# An antibody Fv against the putative mRNA interferase YoeB

A histidine, set in a loop between an arginine and a glycine, marks the site addressed here on the putative mRNA interferase YoeB of Leptotrichia trevisanii. All structures and effects described below come from computation, and none has been measured experimentally.

Target sequence: MNINWNNKAWKEYVEWQSKDKKIVKKINEIIKDIQRNGNEGLNKSETLRHGLSGYWSRRITDRHRFIYKLTENEIVIIACANHYK

Starting Fv: VH: QVQLQESGPGLVAPSQSLSITCTVSGFTDDIFADNWVRQPPGKGLEWLGMITFLGEIAYNSALKSRLSISKDNSKSQVFLKMNSLHTDDTARYYCARDTISGKIYWGQGTTLTVSS VL: DIVLTQSPASLSASVGETVTITCRASGNIEKHVAWYQQKQGKSPQLLVYYASKLADGVPSRFSGSGSGTQYSLKINSLQPDDFGSYYCQHHYNDPYTFGGGTKLEIK

The two are predicted to dock like this:
């Protein structure tokens, strides 16, 4: 399964490398779990609310979410920083 | 506060084209999906299509050949174009923004009348 | 395309009554359904999403339920302000169709 980073998500991921390596480790664990198990039947993955169907969320921390889209062939990573208010 | 405002021509002749602009202000998130919905007088809501913040587009299947949705991120605007108008296209046209926070923001809608 | 069939098309009820509106999908939509309230002359407002989750600021006398192809919106202890039209919409796959609507009139 290929990993596709949008530009914003890649910038966030790179910034985490210098800001907090525990966050990087958690992101890497989330990616590995999605590659192995997808998002169906997983207690940790949630569909985004209403009008954004096809997008999924995993908790990194209380303040940070891992937002992604899963196709047959790839994980498309949309965001890996910030809490949306 | 978040505001959506539709702007359109009001009255258009049959066979002409419609262009409606949705202008979004006060929105600070960068993950969203913008929807177009219409409502003929005295009738229900009809979903027309949507465009996501990534530029992914979907259309109502019955209207797909006549619809075009696009956006201009620099102006915070979303556009609906509909060709080959019929009198049946007379309706109030809404834009609505779906967000990751669980809120949906609706415009007030703009009325299109298709008449000779 | 998934078709949503709402019933009833119209309903009259008195203040204080409990009403239930149903939405049947032509295929499994896995709880990807939202409910909207629309008062005459106003834009729709979200009441419920993901079948049963209440939108912010919506009174707890509104509730949603269902799974698979069968979904319901329940309004307990009906208030005068609840008069208007109600729509379901699915977000399972495109197109994101609406139900035909239910007009709720207060006796």
């Amino acid at each position: 399964m290929n990993i596709n980073w949008n530009n914003k998500a890649w910038k966030e991921y790179v910034e985490w490398q210098s800001k907090d390596k525990k966050i990087v480790k958690k992101i890497n664990e989330i990616i590995k779990d999605i590659q192995r198990n997808g998002n169906e039947g997983l207690n940790k993955s949630e569909t985004l609310r209403h009008g954004l169907s096809g997008y999924w969320s995993r908790r990194i921390t209380d303040r940070h979410r891992f937002i992604y889209k899963l196709t047959e062939n790839e994980i498309v990573i949309i965001a890996c920083a910030n809490h949306y208010k | 506060q978040v505001q959506l405002q539709e702007s359109g021509p009001g009255l258009v002749a049959p066979s002409q084209s419609l262009s409606i602009t949705c202008t979004v202000s006060g929105f600070t998130d960068d993950i969203f999906a913008d929807n177009w919905v219409r409502q003929p007088p005295g009738k229900g809501l009809e979903w027309l299509g949507m465009i996501t913040f990534l530029g992914e587009i979907a259309y109502n299947s019955a209207l797909k050949s006549r619809l075009s949705i696009s956006k201009d991120n620099s102006k915070s605007q979303v556009f609906l174009k509909m060709n080959s108008l019929h009198t049946d296209d007379t309706a109030r046209y809404y834009c609505a923004r779906d967000t990751i926070s669980g809120k949906i923001y609706w415009g007030q809608g703009t009325t299109l009348t298709v008449s000779s | 395309d998934i078709v949503l069939t709402q019933s009833p098309a119209s309903l009259s009820a008195s203040v204080g009554e409990t009403v239930t509106i149903t939405c049947r999908a032509s295929g499994n939509i896995e709880k990807h359904v939202a409910w909207y309230q629309q008062k005459q002359g106003k834009s729709p407002q979200l009441l419920v999403y993901y079948a049963s989750k209440l939108a912010d600021g919506v009174p707890s006398r509104f509730s949603g339920s269902g799974s698979g192809t069968q979904y319901s919106l329940k309004i307990n202890s009906l208030q005068p302000d609840d008069f208007g039209s109600y729509y379901c919409q699915h977000h399972y796959n495109d197109p994101y169709t609406f139900g035909g609507g239910t007009k709720l009139e207060i006796k």

Numbering runs sequentially along each chain and follows no antibody scheme. Binder residues are marked heavy or light, and unmarked residues belong to the target. Initially, the histidine, H50, lies against heavy D98, heavy I104 and light H91. Heavy I31 and heavy F53 cover I67, Y55 and I78, while heavy D30 and heavy E56 pair with K8 and K69, respectively. Each candidate is built on and compared with the template, the best design so far.

1. With heavy D to S at position 30, F to Y at 53, L to I at 54 and I to V at 104, the candidate ranks lower. It cannot be placed reliably on the target, so contacts offer no explanation. Serine cannot retain the salt bridge to K8, but no single change can be blamed.

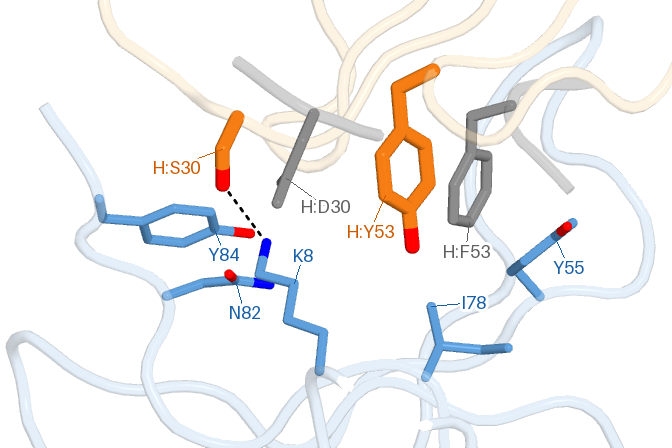
Heavy F to Y at position 53 and D to S at 30 near K8, Y55 and I78, with old side chains gray, new ones orange and target residues blue. These views use one predicted model apiece and draw its polar contacts as dashes; the text follows the consensus of the predictions, so the two can differ.

2. Heavy D to N at position 98 and G to E at 102 accompany light Y to S at 49 and H to M at 91, and the modelled interface improves greatly. In CDR-H3, heavy E102 forms a salt bridge with R49, which the glycine hardly reached, and heavy N98 hydrogen-bonds to the H50 backbone. Light S49 bonds to H50 where the tyrosine engaged R49, and light M91 trades S53 for G51. All four new residues touch H50, suggesting a better enclosure of this loop, although their contributions cannot be separated. All enter the template.

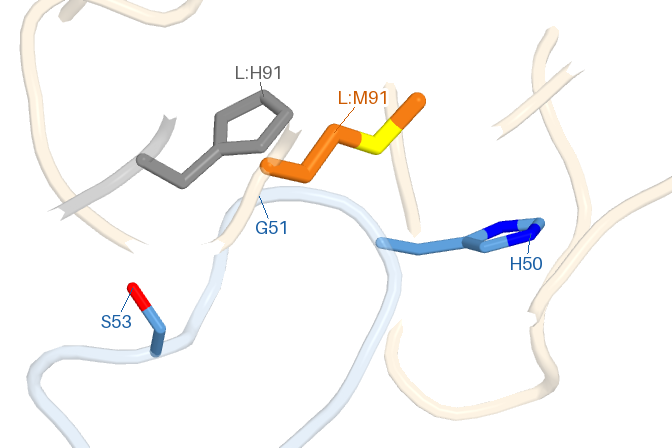
Light H to M at position 91, with H50, G51 and S53.

3. Heavy E to D at position 56 is predicted to be highly advantageous and is carried forward. This CDR-H2 acid retains its hydrogen bond to Y55 and salt bridge to K69, though it no longer packs against the lysine. Meanwhile, H50 exchanges light S49 for light L46 and the backbone of heavy K103. A side chain shorter by one methylene may let the Fv seat differently while preserving the charge pair.

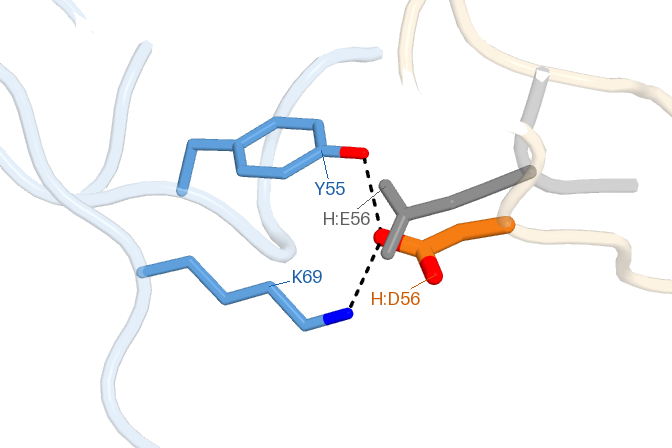
Heavy E to D at position 56, with Y55 and K69.

4. Light N to K at position 93 leaves the ranking essentially unchanged, and the template stands. The CDR-L3 asparagine has no stable partner and lysine only grazes S53, as befits a peripheral position.

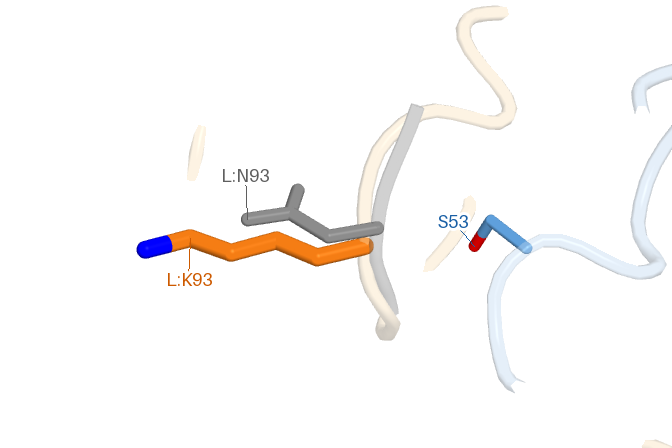
Light N to K at position 93, beside S53.

5. For heavy I to T at position 104, the predicted effect is positive. Isoleucine only brushes H50 in the template, whereas threonine hydrogen-bonds to it. Heavy N98 also gains a bond to the histidine, and heavy I31 reaches L52. A small hydroxyl side chain probably suits the polar imidazole better than a hydrocarbon does. The threonine joins the template.

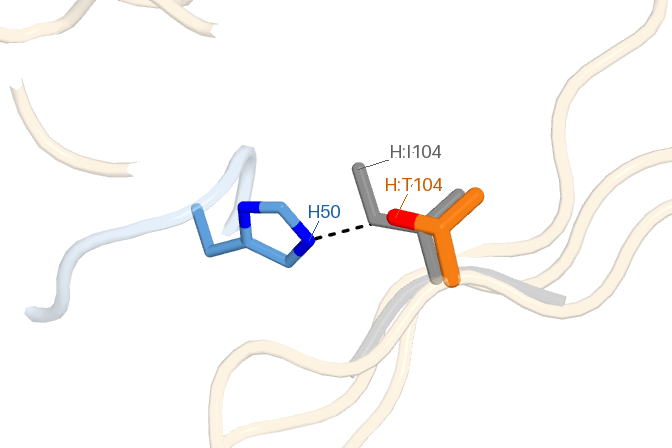
Heavy I to T at position 104, beside H50.

6. Heavy F to Q at position 53 comes out behind in the prediction. The phenyl ring rests on Y55 and I78, while glutamine keeps only a marginal contact with Y55. The salt bridge from heavy D30 to K8 also disappears. A flexible amide appears to be a poor cover for this hydrophobic patch.

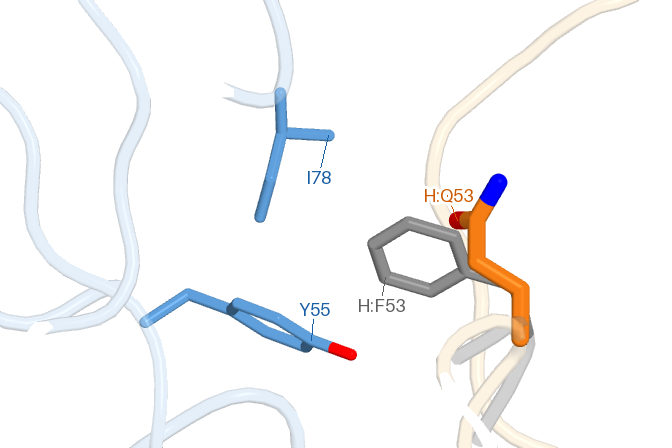
Heavy F to Q at position 53, with Y55 and I78.

7. A candidate combining heavy F to W at positions 32 and 53, heavy D to T at 56 and light Y to G at 50 ranks lower. Both tryptophans reproduce the earlier contacts. Heavy T56 still bonds to Y55 but has no charge to pair with K69, and light G50 loses the ring that lay against R49. Either loss could contribute.

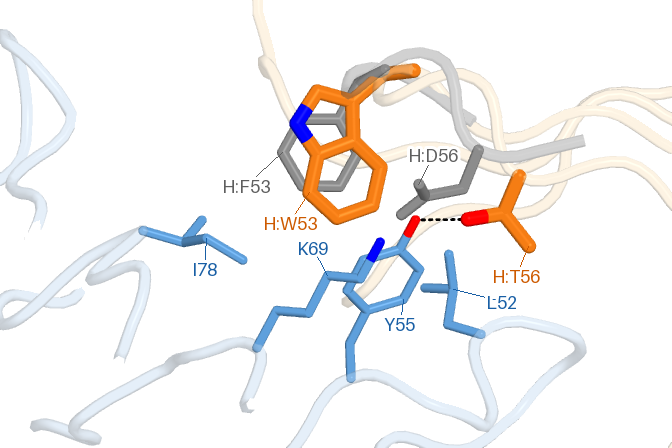
Heavy F to W at position 53 and D to T at 56, with Y55, K69 and I78.

8. Light Y to F at position 92 is predicted to be tolerated but is not adopted. A glancing contact with S53 becomes a backbone hydrogen bond without evident benefit, and the tyrosine hydroxyl seems dispensable.

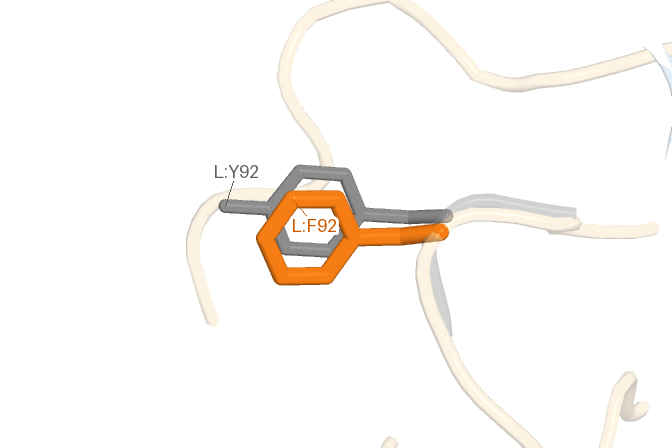
Light Y to F at position 92.

9. The predicted effect of light K to S at position 53 is neutral, and lysine stays. Serine removes a positive charge from the vicinity of R49 and K85. The apparent repulsion may cost little because these long side chains can move apart or be screened by water.

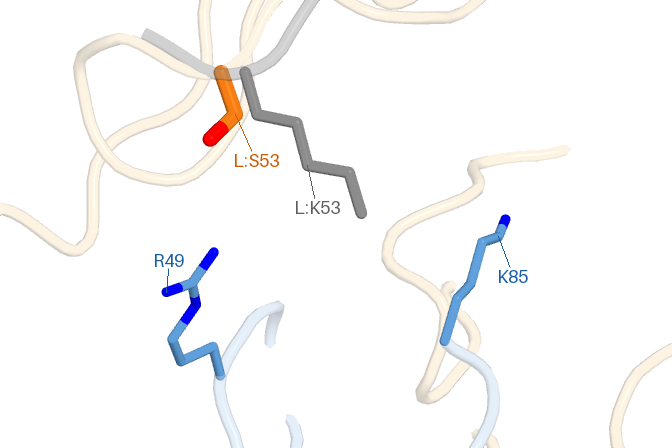
Light K to S at position 53, with R49 and K85.

10. On changing heavy D to T at position 30, F to Y at 32 and E to K at 102, with light S to Y at 49, the modelled interface deteriorates sharply. The salt bridges to K8 and R49 both vanish, and heavy K102 brings a positive charge to the loop bearing R49. The two tyrosines make only faint contact, like their predecessors, so the lost acids are the likelier cause.

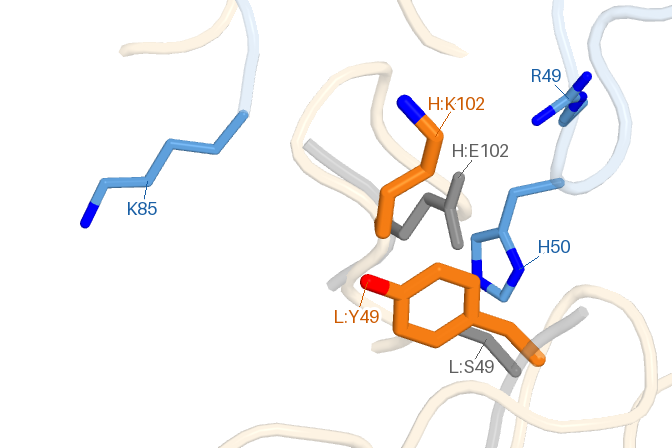
Heavy E to K at position 102 and light S to Y at 49, with R49, H50 and K85.

11. Heavy N to R at position 98 is predicted to be severely damaging. Arginine still lies against H50 but lacks the asparagine's hydrogen bond. The backbone bond from heavy K103 to H50 goes too, and heavy I31 leaves L52 and I67. A long cation probably disrupts the close polar fit around the histidine.

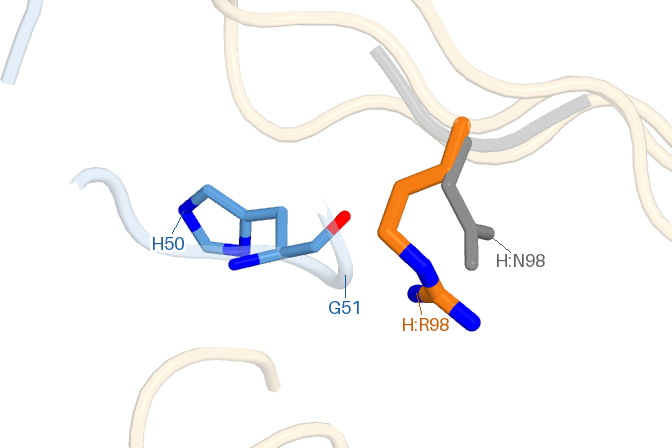
Heavy N to R at position 98, with H50 and G51.

12. Heavy A to Y at position 33 ranks lower. Where alanine scarcely meets G51 and L52, tyrosine packs against both and bonds to the H50 backbone. However, heavy N98 loses its bond to H50, and heavy D30 and heavy I31 lose packing on K8 and L52. The added bulk in CDR-H1 seems to displace interactions worth more than those it creates.

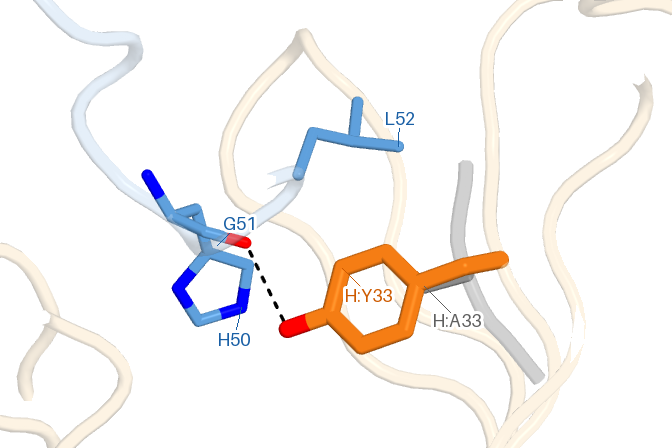
Heavy A to Y at position 33, with H50, G51 and L52.

13. Together, heavy D to I at position 56 and E to N at 102, with light K to Q at 53 and M to Q at 91, come out far behind in the prediction. No dependable model of the complex emerges. Removing the acidic partners of K69 and R49 is a plausible cause, but no new contacts are available to confirm it.

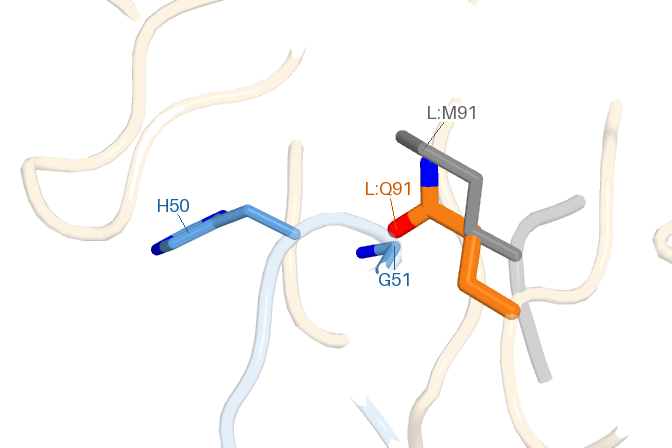
Light M to Q at position 91, with H50 and G51.

14. Light H to Q at position 32 ranks about level with the template, which is retained. The CDR-L1 histidine packs against R49, whereas glutamine skims T47 through H50. New contacts from heavy D30 and heavy I31 to Y84 may offset the difference.

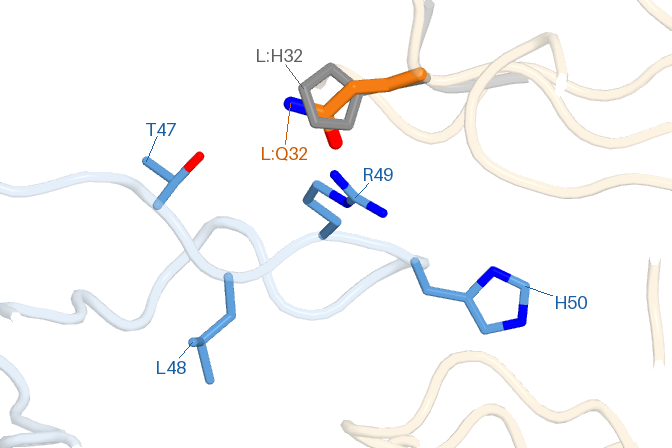
Light H to Q at position 32, with T47, L48, R49 and H50.

15. For heavy F to V at position 53, L to H at 54, D to V at 56 and E to I at 102, the predicted effect is negative. Heavy H54 keeps the leucine's packing and adds hydrogen bonds to Y55 and K69. These apparently fail to compensate for the missing phenyl ring and the lost salt bridges to K69 and R49.

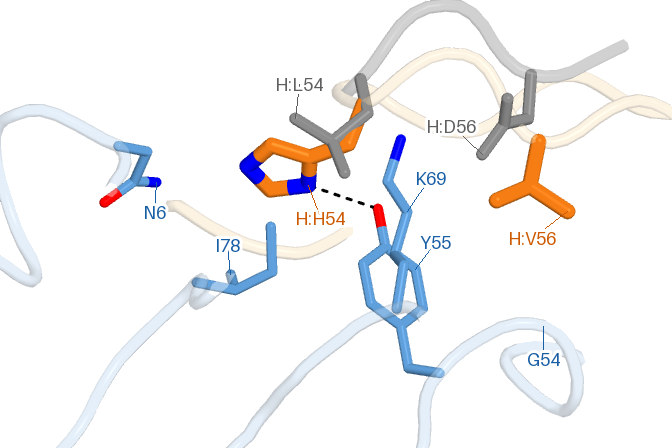
Heavy L to H at position 54 and D to V at 56, with Y55, K69 and I78.

16. The candidate bearing heavy D to W at position 30, T to W at 52, S to Y at 101 and E to S at 102 ranks far lower. Heavy W30 spreads over K8, E12, A79 and H83, and heavy Y101 also reaches H83. Yet the salt bridges to K8 and R49 are gone, and heavy W52 bonds to the G51 backbone in place of Y55. Broader aromatic contact seems a poor substitute for matched polar pairs.

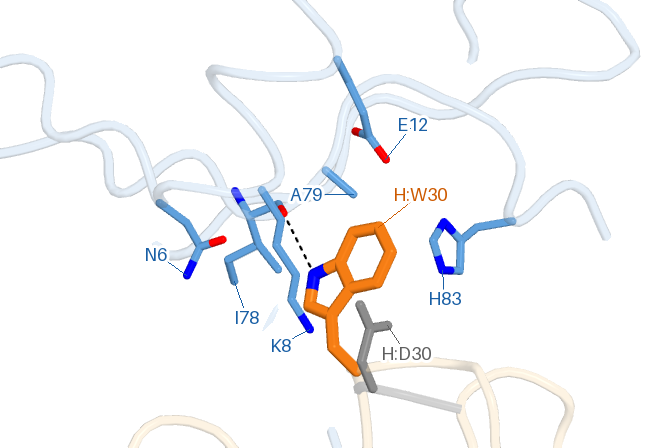
Heavy D to W at position 30, with K8, E12, I78, A79 and H83.

17. Light M to S at position 91 is predicted to be tolerated, leaving the template as it is. Packing against H50 and G51 gives way to hydrogen bonds with G51 and S53, each involving backbone atoms. The two ways of meeting the loop appear roughly equivalent.

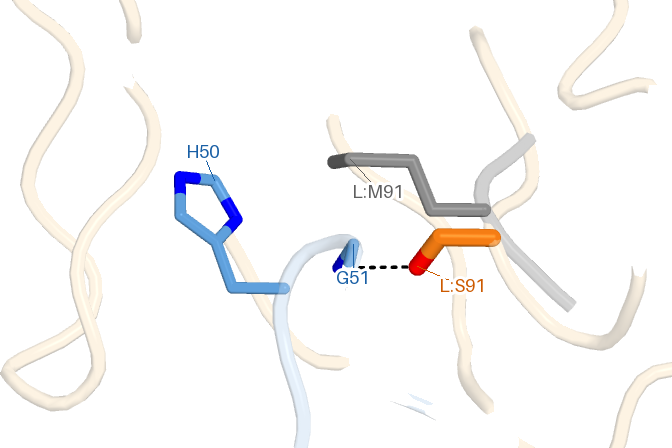
Light M to S at position 91, with H50 and G51.

The best design is candidate 5, which ranks far higher than the starting Fv and has a confidently predicted interface. It carries heavy E to D at position 56, D to N at 98, G to E at 102 and I to T at 104, with light Y to S at 49 and H to M at 91.

Final Fv: VH: QVQLQESGPGLVAPSQSLSITCTVSGFTDDIFADNWVRQPPGKGLEWLGMITFLGDIAYNSALKSRLSISKDNSKSQVFLKMNSLHTDDTARYYCARNTISEKTYWGQGTTLTVSS VL: DIVLTQSPASLSASVGETVTITCRASGNIEKHVAWYQQKQGKSPQLLVSYASKLADGVPSRFSGSGSGTQYSLKINSLQPDDFGSYYCQHMYNDPYTFGGGTKLEIK

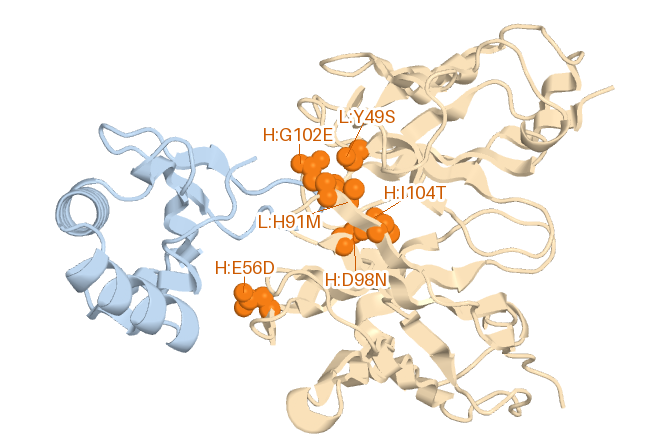
The final complex, with the target pale blue, the binder pale orange and side chains that differ from the start as orange spheres.

The predictions favor a binder that surrounds H50 with compact hydrogen-bonding groups, namely asparagine at heavy 98 and threonine at heavy 104. They also favor acids facing the site's basic residues: heavy D30 at K8, heavy E102 at R49 and heavy D56 at K69, where aspartate outranks glutamate. Every candidate that removes one of these charges falls behind, although always alongside other changes. The hydrophobic surface around Y55, I67 and I78 is well served by heavy I31, heavy L54 and the phenyl ring of heavy F53.

Light positions 32, 53, 91, 92 and 93 each accept the single change tried and appear to offer latitude. The predictions disfavor arginine at heavy 98, glutamine at heavy 53, a bulky ring at heavy 33, and extra contact gained at the expense of the salt bridges or the hydrogen bonds to H50.